Design review of a minibinder against an ArnR1-like protein

The target is the ArnR1-like winged helix-turn-helix domain-containing protein from Candidatus Bathyarchaeota archaeon.

Target sequence: MMKALLEFLSSGKRRSRLEIYMDVLRIIGSGVNKPTRIMFAANLSWRALKEIIADLERSGLIECKNVKDHTRIFITDKGRLVLRNLEAISAELVMLNAAPSMQFKQLANRRMLNEYGKY

Starting binder sequence: MKEELLKFLESLDGMSPEEARERFDKYTPKLLEELRKSNMSNEEKREIIEIILDAYFYFYVLYQ

The two are predicted to dock like this:
């Protein structure tokens, strides 16, 4: 367990993966329950969506039900709580990014864009 | 405080997923409160909060 966590924390792509999973949870929580509609709303491939749905279902954050021979996906109470907590922690980052150090990073990003924009 | 957080996460090794989540849920509100009160730079605070966010995602979304 601990090695897997430390390896995850060292991953360079953990942030985008987290945001994609949160986006899928938001879409399902908003009432979109058909897999193809979730796929399009999240701008995901079918393979990526299947992986995310499997993880979310295994963790108890969503339920997949067969309704009239069609799969429908619903967020659970646990899923709503986890999403709320993830959003609350993520909001702490957004507030810090708006502080003076965020202004410094915005200036650095604009300098980088100017260099690339010449090409 | 970053070292303290990483040592805390190491202390969860060998626990069941449920035990680790329970310990993590008790710890994180206290740590976030300490961060808000601290005079650390915003960059240092962001680094710690990113670890908390990533650990929460791991424990509640990925780890079974």
């Amino acid at each position: 367990m601990m090695k897997a966590l430390l390896e995850f924390l060292s991953s360079g792509k953990r942030r985008s993966r987290l945001e994609i999973y949160m986006d899928v949870l938001r879409i399902i929580g908003s009432g979109v329950n058909k897999p193809t509609r979730i796929m399009f709303a999240a701008n995901l491939s079918w393979r990526a969506l299947k992986e995310i749905i499997a993880d979310l279902e295994r963790s108890g954050l969503i339920e997949c039900k067969n309704v009239k021979d069609h799969t429908r996906i619903f967020i659970t109470d646990k899923g709503r709580l986890v999403l709320r907590n993830l959003e609350a922690i993520s909001a702490e980052l957004v507030m810090l990014n708006a502080a003076p150090s965020m202004q410094f990073k915005q200036l650095a990003n604009r300098r980088m864009l100017n260099e690339y924009g010449k090409y | 405080m970053k070292e303290e957080l990483l040592k805390f996460l190491e202390s969860l090794d060998g626990m069941s997923p449920e035990e680790a989540r329970e310990r993590f849920d008790k710890y994180t509100p206290k740590l976030l409160e300490e961060l808000r009160k601290s005079n650390m730079s915003n960059e240092e605070k962001r680094e710690i909060i990113e670890i908390i966010l990533d650990a929460y995602f791991y424990f509640y979304v990925l780890y079974q």

All structures and binding outcomes here are predictions from a computer model, and none has been measured.

1. The first candidate makes R46F, E50Y and Q64M in the binder, and computed binding goes down sharply against the starting design, which remains the reference. In the binder's third helix, R46 and E50 rest on target L93, and E50 forms a salt bridge with target R15. The terminal Q64 hydrogen-bonds to target S59. The new side chains are ill suited to either polar interaction, a possible cause, but the model cannot place this binder reliably.

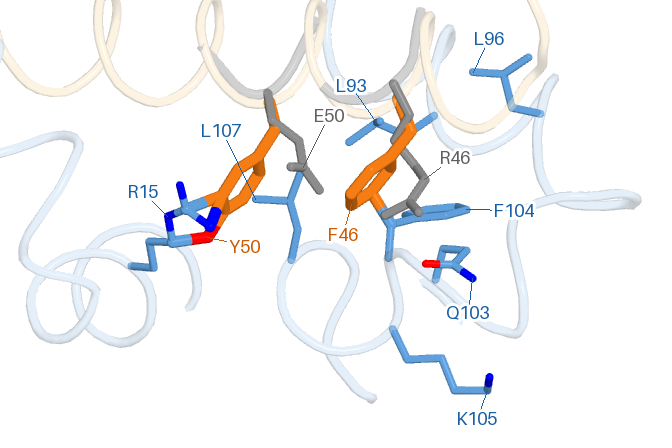
Binder substitutions E50Y and R46F near target R15, L93 and L96, with old side chains in gray, new ones in orange and target residues in blue. Only one of the repeated predictions is pictured each time, with dashes for its possible hydrogen bonds; the description keeps to bonds found in a majority of the models.

2. With D54K and Y56Q, both in the third helix, computed binding goes down. Binder D54 pairs with target R14 and R15, whereas lysine brings a like charge to those arginines, though it finds a hydrogen bond to the backbone of target L9. Q56 still touches target L86 and I89 but loses the tyrosine's hydrogen bond to target N85. Either change could account for the decline.

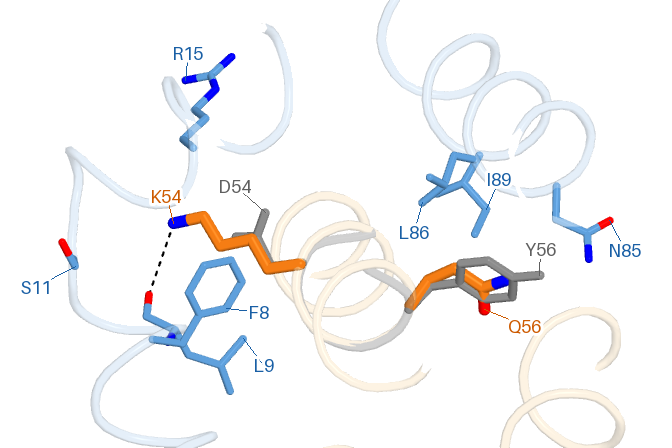
D54K and Y56Q on the binder, with target L9, R15, N85, L86 and I89.

3. E10K, R46A and D54F together send computed binding up. In the first helix, binder K10 keeps the contact with target M2, while A46 touches target L96 instead of L93. F54 trades the aspartate's salt bridges for packing against target F8, R14, R15 and L18, and binder E50 now pairs with both arginines. Arginine offers a hydrocarbon stem and a flat end as well as a charge, which may explain why a ring fits here. All three substitutions enter the reference, with their separate contributions unknown.

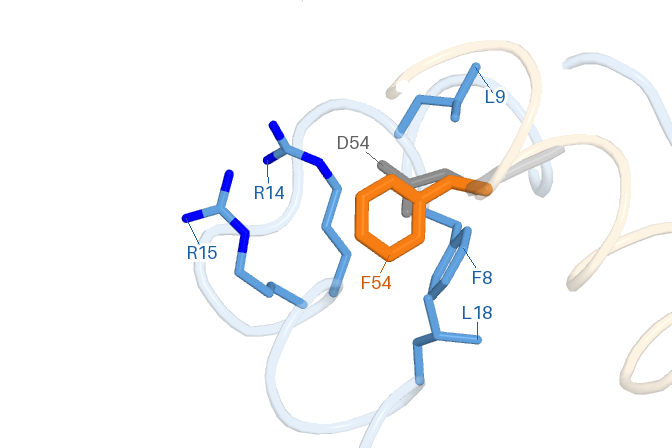
Binder D54F among target F8, L9, R14, R15 and L18.

4. This candidate carries E50Q, I51V and L62M in the third helix, and computed binding goes down. Neutral Q50 stays on target L93 but gives up the salt bridges to target R14 and R15. Binder M62 retains target R17 and Y21 while losing F8, and position 51 only grazes target L9 with either side chain. The lost charge pairing and the thinner packing on target F8 are both plausible costs.

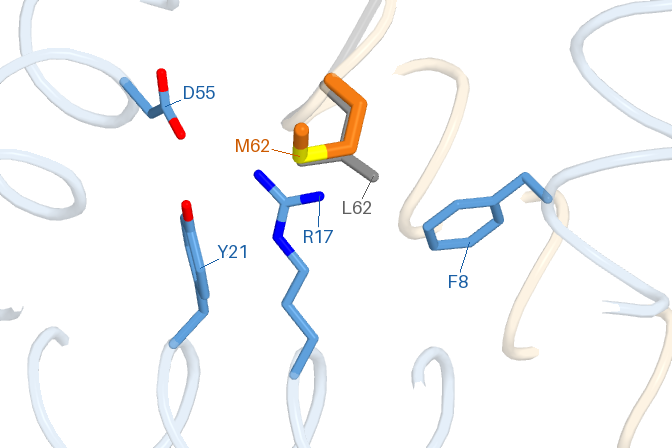
Binder L62M beside target F8, R17, Y21 and D55.

5. After L32A, N42L and A46P, computed binding drops a long way. Binder N42 and A46 lie against target L96 in the reference, while L32, in the second helix, has no lasting contact with the target. No dependable bound arrangement emerges for the candidate. Proline lacks the backbone hydrogen a helix needs and may distort the third helix, and shortening L32 could loosen the binder's own fold.

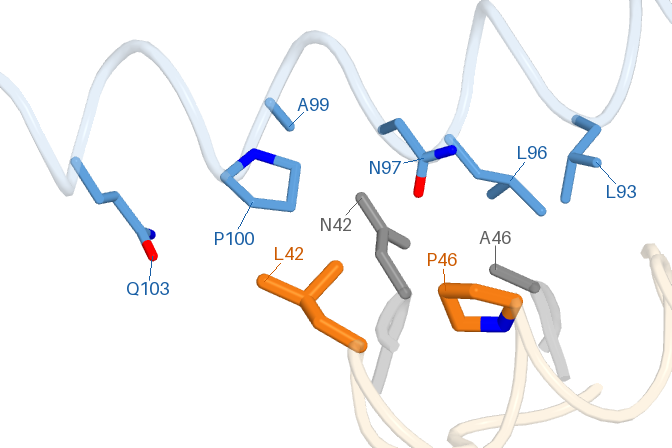
Binder N42L and A46P, overlaid on the reference pose near target L93, L96 and N97.

6. Combining F54L, Y56F and L62Y lowers computed binding. Binder L54 covers much of the same patch as phenylalanine but touches target L9 in place of R15. F56 keeps its packing, yet without a hydroxyl it cannot hydrogen-bond to target N85. Y62 holds only target F8, leaving R17 and Y21, and binder E50 loses its pairing with target R14. Each substitution gives something up, so the decline may be shared among them.

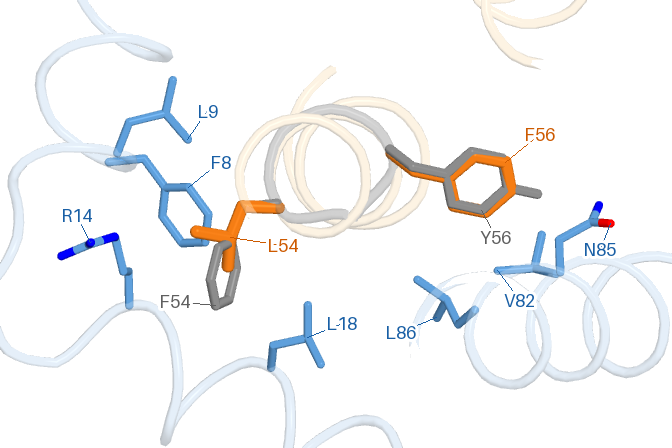
F54L and Y56F on the binder, with target F8, R14, L18, N85 and L86.

7. K10W and D13V, together with the reversion F54D, bring computed binding down. Binder W10 and V13 spread over more of the target's N-terminus, both reaching target L5, but the hydrogen bond from D13 to the backbone of target M2 disappears. D54 regains its arginine salt bridges while leaving target F8 and L18, and binder E50 no longer pairs with target R14. This fits a preference for phenylalanine at position 54 without isolating it.

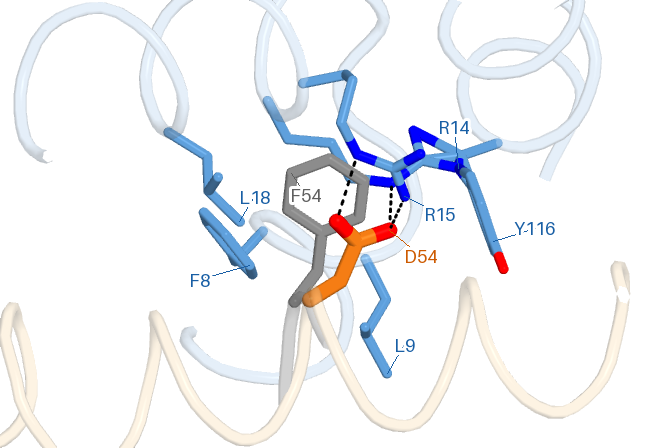
Binder F54D with target F8, L9, R14, R15 and L18.

8. The pair F54Y and F57A takes computed binding down steeply. Binder Y54 retains the phenylalanine's partners and adds a hydrogen bond to the backbone of target R15. One helical turn along, F57 sits among target F8, R17, L18, Y21 and L86, of which alanine reaches only L18. Emptying this largely hydrophobic pocket is the likelier cause, although a cost from the added hydroxyl cannot be excluded.

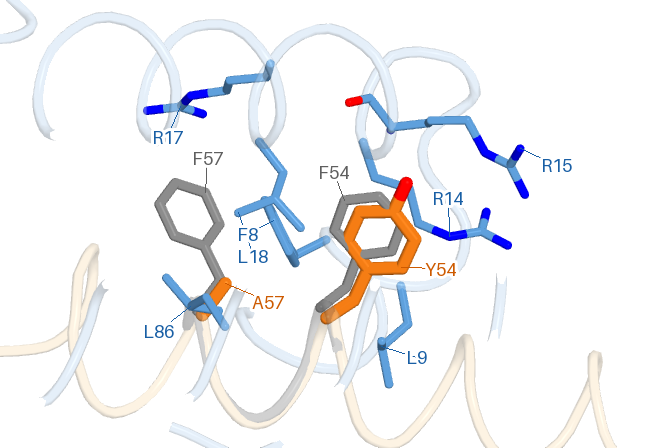
Binder F54Y and F57A facing target F8, R15, R17, L18 and L86.

9. With R36M, A46F, I51F and Y60T, computed binding falls far below the reference. Methionine cannot keep the salt bridge from binder R36, in the second helix, to target E92, and threonine offers less surface than Y60 for packing on target V82. The phenylalanines add bulk near target L96 and L9. The predicted complex is too uncertain to show whether crowding or lost interactions matter more.

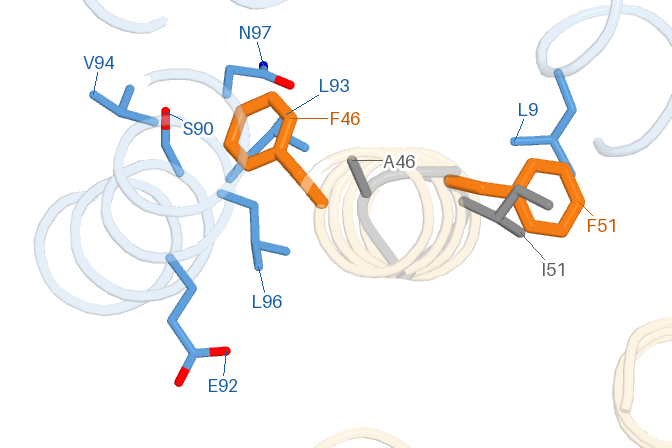
Binder A46F and I51F, superimposed on the reference pose beside target L9, L93 and L96.

10. D13E and M40L raise computed binding, and both are carried forward. Binder E13 still lies against target M2 but loses the aspartate's hydrogen bond to its backbone, and binder F59 leaves target M1. Position 40 is in a loop and makes no consistent target contact as either residue. The contacts do not explain this gain.

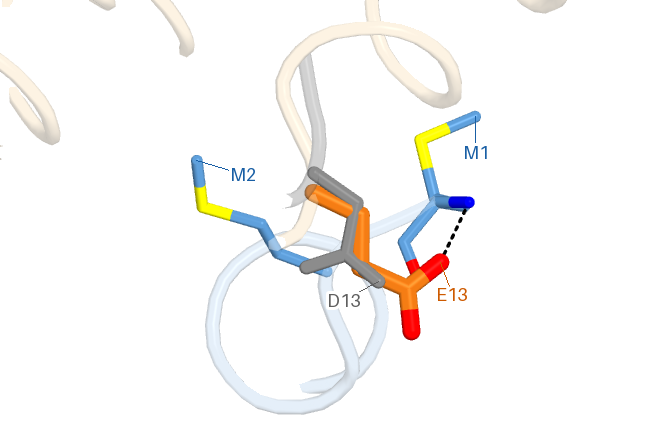
Binder D13E next to target M1 and M2.

11. The candidate with L9F, A20I, E50V and L62I shows a large drop in computed binding. Binder F9 gains packing on target M2 and L5, and I20, in the second helix, reaches target M1. Against this, V50 cannot pair with target R14 and R15, and I62 loses target F8 and R17, despite a new backbone hydrogen bond to target R58. Added contact at the target's N-terminus does not appear to make up for these losses.

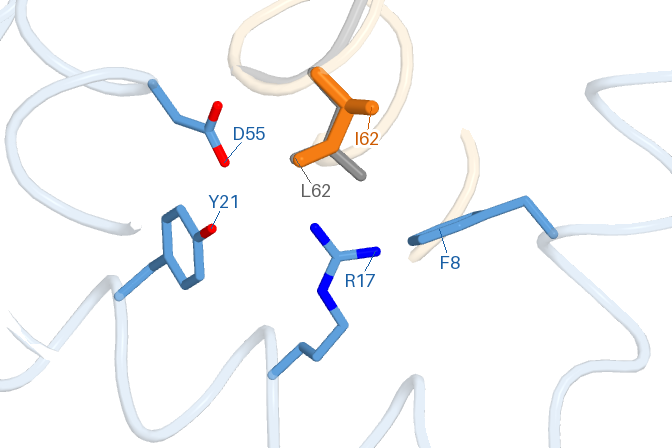
Binder L62I with target F8, R17, Y21 and D55.

12. Y56V and Y63W drive computed binding sharply down. Binder Y56 spans target V82, N85, L86 and I89 and hydrogen-bonds to N85, while the short valine reaches only L86. In the binder's tail, W63 gains a contact with target M1. Position 56 is the more likely source of the loss, since valine covers little of that target helix and is also less suited to a helical backbone.

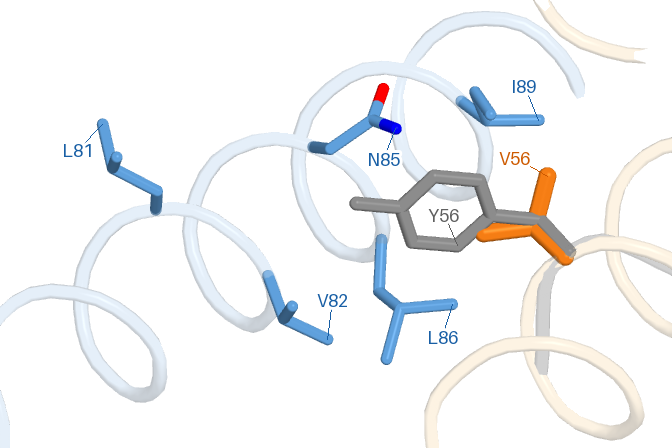
Binder Y56V against target L81, V82, N85, L86 and I89.

13. With D25N, Y60E and V61I, computed binding goes up, and this candidate becomes the reference. Near the end of the third helix, binder I61 keeps target Y21 and L61 and adds L56, suggesting that its extra carbon fills spare room. E60 stays on target V82 and gains a backbone hydrogen bond to target S59. Binder N25, in the second helix, does not engage the target. Any of the three may contribute.

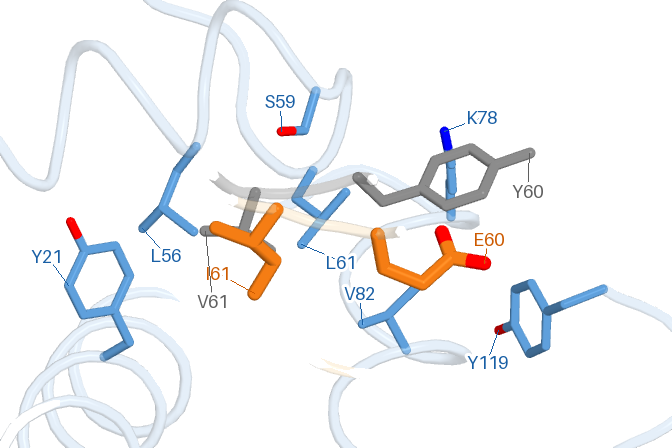
V61I and Y60E on the binder, with target Y21, L56, S59, L61, K78 and V82.

14. N25M, E50K and L62M move computed binding down. Binder K50 loses the salt bridges to target R14 and R15 and lies against target F8, L9 and L93, while binder F54 also loses touch with R14. M62 exchanges target F8 and R17 for D55, and M25 has no regular target partner. Charge reversal beside the arginines is a reasonable explanation, but, as in candidate 4, the accompanying L62M could share the blame.

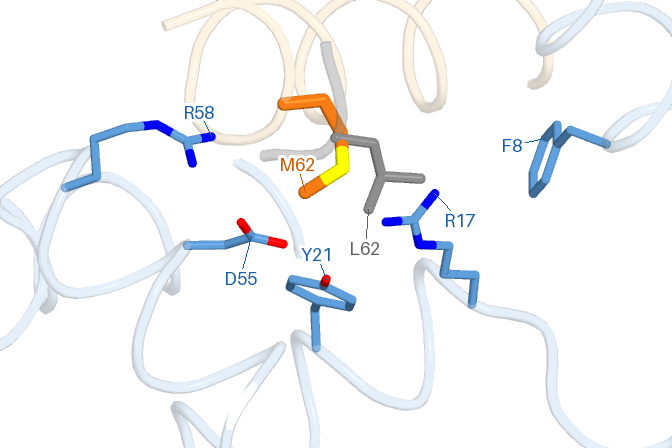
Binder L62M near target F8, R17, Y21, D55 and R58.

15. Introducing E13I, L53Y and A55L cuts computed binding heavily. Binder L53, midway along the third helix, fits against target L18, I89 and S90, and tyrosine extends to target M22, L86 and L93 as well. L55 settles on target L5, and I13 stays on target M2. However, binder E50 parts from target R14, and binder F59 from target L5. The larger side chains may be gaining their contacts by disturbing their neighbours' fit.

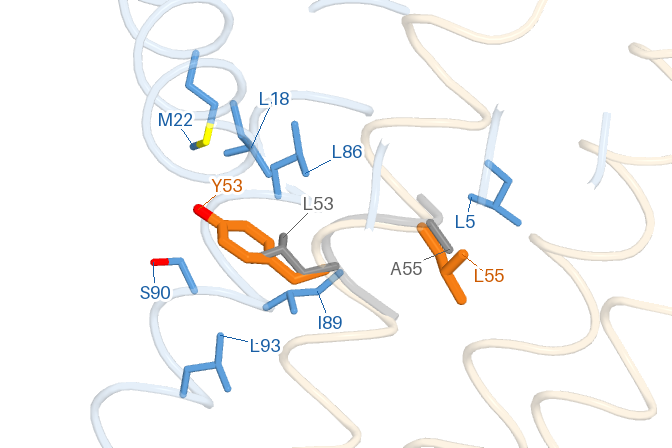
Binder L53Y and A55L with target L5, L18, M22, I89 and S90.

16. This candidate combines G14K, T28S, F59L and L62F, and computed binding goes up. Binder F62 keeps target F8, R17 and Y21 and adds D55, so its ring plausibly suits this aromatic and arginine-lined surface. L59 releases target L5, which binder A55 now contacts, while K14 and S28 stay off the target. The gain comes despite the loss of backbone hydrogen bonds from binder E60 and I61 to target S59. All four substitutions join the reference, none tested alone.

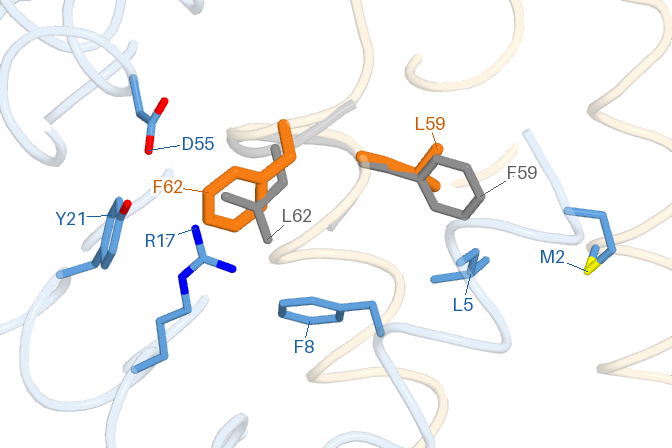
L62F and F59L on the binder, with target L5, F8, R17, Y21 and D55.

17. Under L12Y, F57D and Y63F, computed binding goes down by a wide margin. Binder D57 forms a salt bridge with target R14 but abandons target R17, L18 and Y21. The binder shifts on the target, with F63 moving from target M1 to R17 and Y21, and Y12, in the first helix, losing target M1. Together with candidate 8, this suggests that the pocket needs a large hydrophobic side chain at position 57.

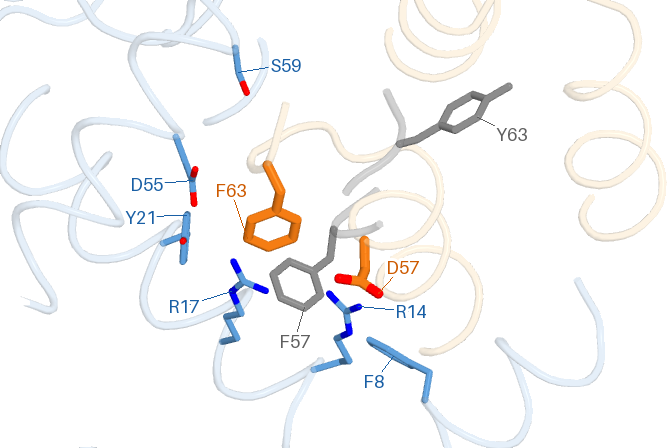
Binder F57D and Y63F near target F8, R14, R17 and Y21, with the reference binder overlaid on the new pose.

18. L12S and E60I reduce computed binding. Serine only brushes target M1, where binder L12 packs. In the current reference, binder E60 forms a salt bridge with target K78. Isoleucine gives this up, though it keeps target V82, adds target L61 and restores a backbone hydrogen bond to target S59. The charge pair may be worth more than that packing, or the loss may come from removing the leucine.

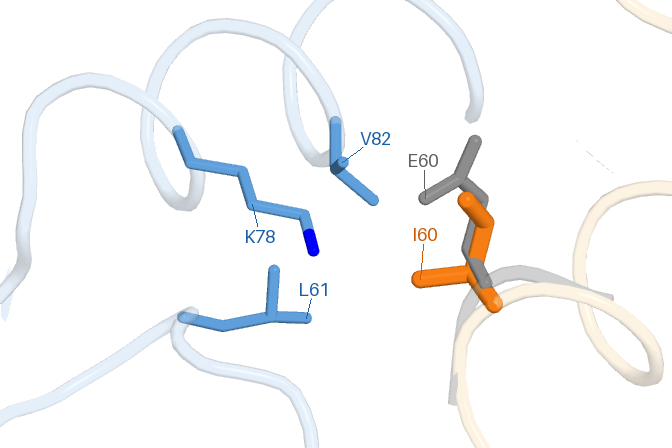
Binder E60I beside target L61, K78 and V82.

19. With R21Y, I51Y and L53W, computed binding goes far down. Replacing binder R21, in the second helix, removes a positive charge close to target K78, which in principle relieves repulsion. Tyrosine adds bulk near target L9, and tryptophan must fit where binder L53 meets target L18, L86 and I89. Crowding at position 53 would agree with candidate 15, but the model finds no trustworthy placement from which to check it.

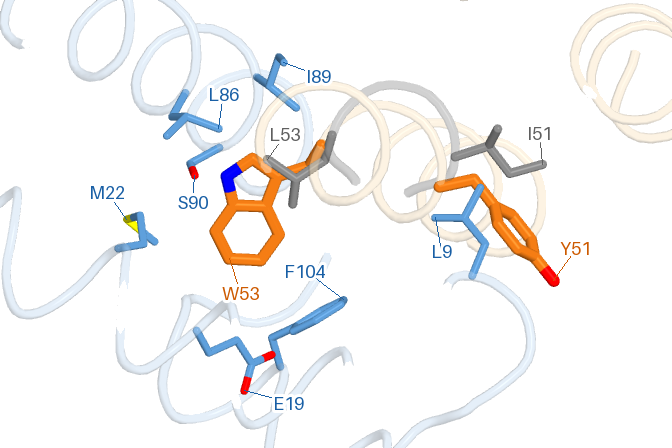
Binder L53W and I51Y with target L9, M22, L86, I89 and S90.

The best design overall is candidate 16, whose computed binding is far above that of the start. It carries E10K, D13E, G14K, D25N, T28S, M40L, R46A, D54F, F59L, Y60E, V61I and L62F, and its interface is predicted with confidence.

Final binder sequence: MKEELLKFLKSLEKMSPEEARERFNKYSPKLLEELRKSNLSNEEKAEIIEIILFAYFYLEIFYQ

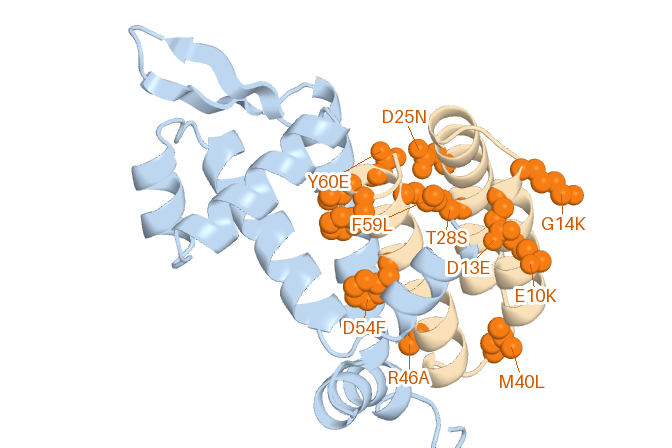
The whole final complex, with the target in pale blue, the binder in pale orange and side chains that differ from the start as orange spheres.

The predictions favor a binder whose third helix lays hydrophobic side chains across target F8, L18 and Y21 and the neighbouring arginines. Phenylalanine is the preferred residue at binder positions 54, 57 and 62, with isoleucine at 61 reaching target L56 and L61. Alongside these, the model favors a moderately sized leucine at 53 against target L18, L86 and I89, and a tyrosine at 56 that both packs on and hydrogen-bonds to target N85. Binder I49 and Y58 also sit in the interface but are untested.

Around this core, the favored design matches charges: binder E50 with target R14 and R15, binder E60 with target K78, and binder R36 with target E92. Glutamate at 50 has the most support, as every candidate that replaces it loses computed binding. The first helix covers target M1, M2 and L5, but no candidate with a new aromatic residue in that helix improves on its reference.

The predictions argue against a small or charged residue at binder position 57, a bulky aromatic at 53, lysine at 50 or 54, loss of the tyrosine at 56, and proline in the third helix. Because every candidate changes several residues, these preferences are inferences, and they are firmest where different candidates point the same way.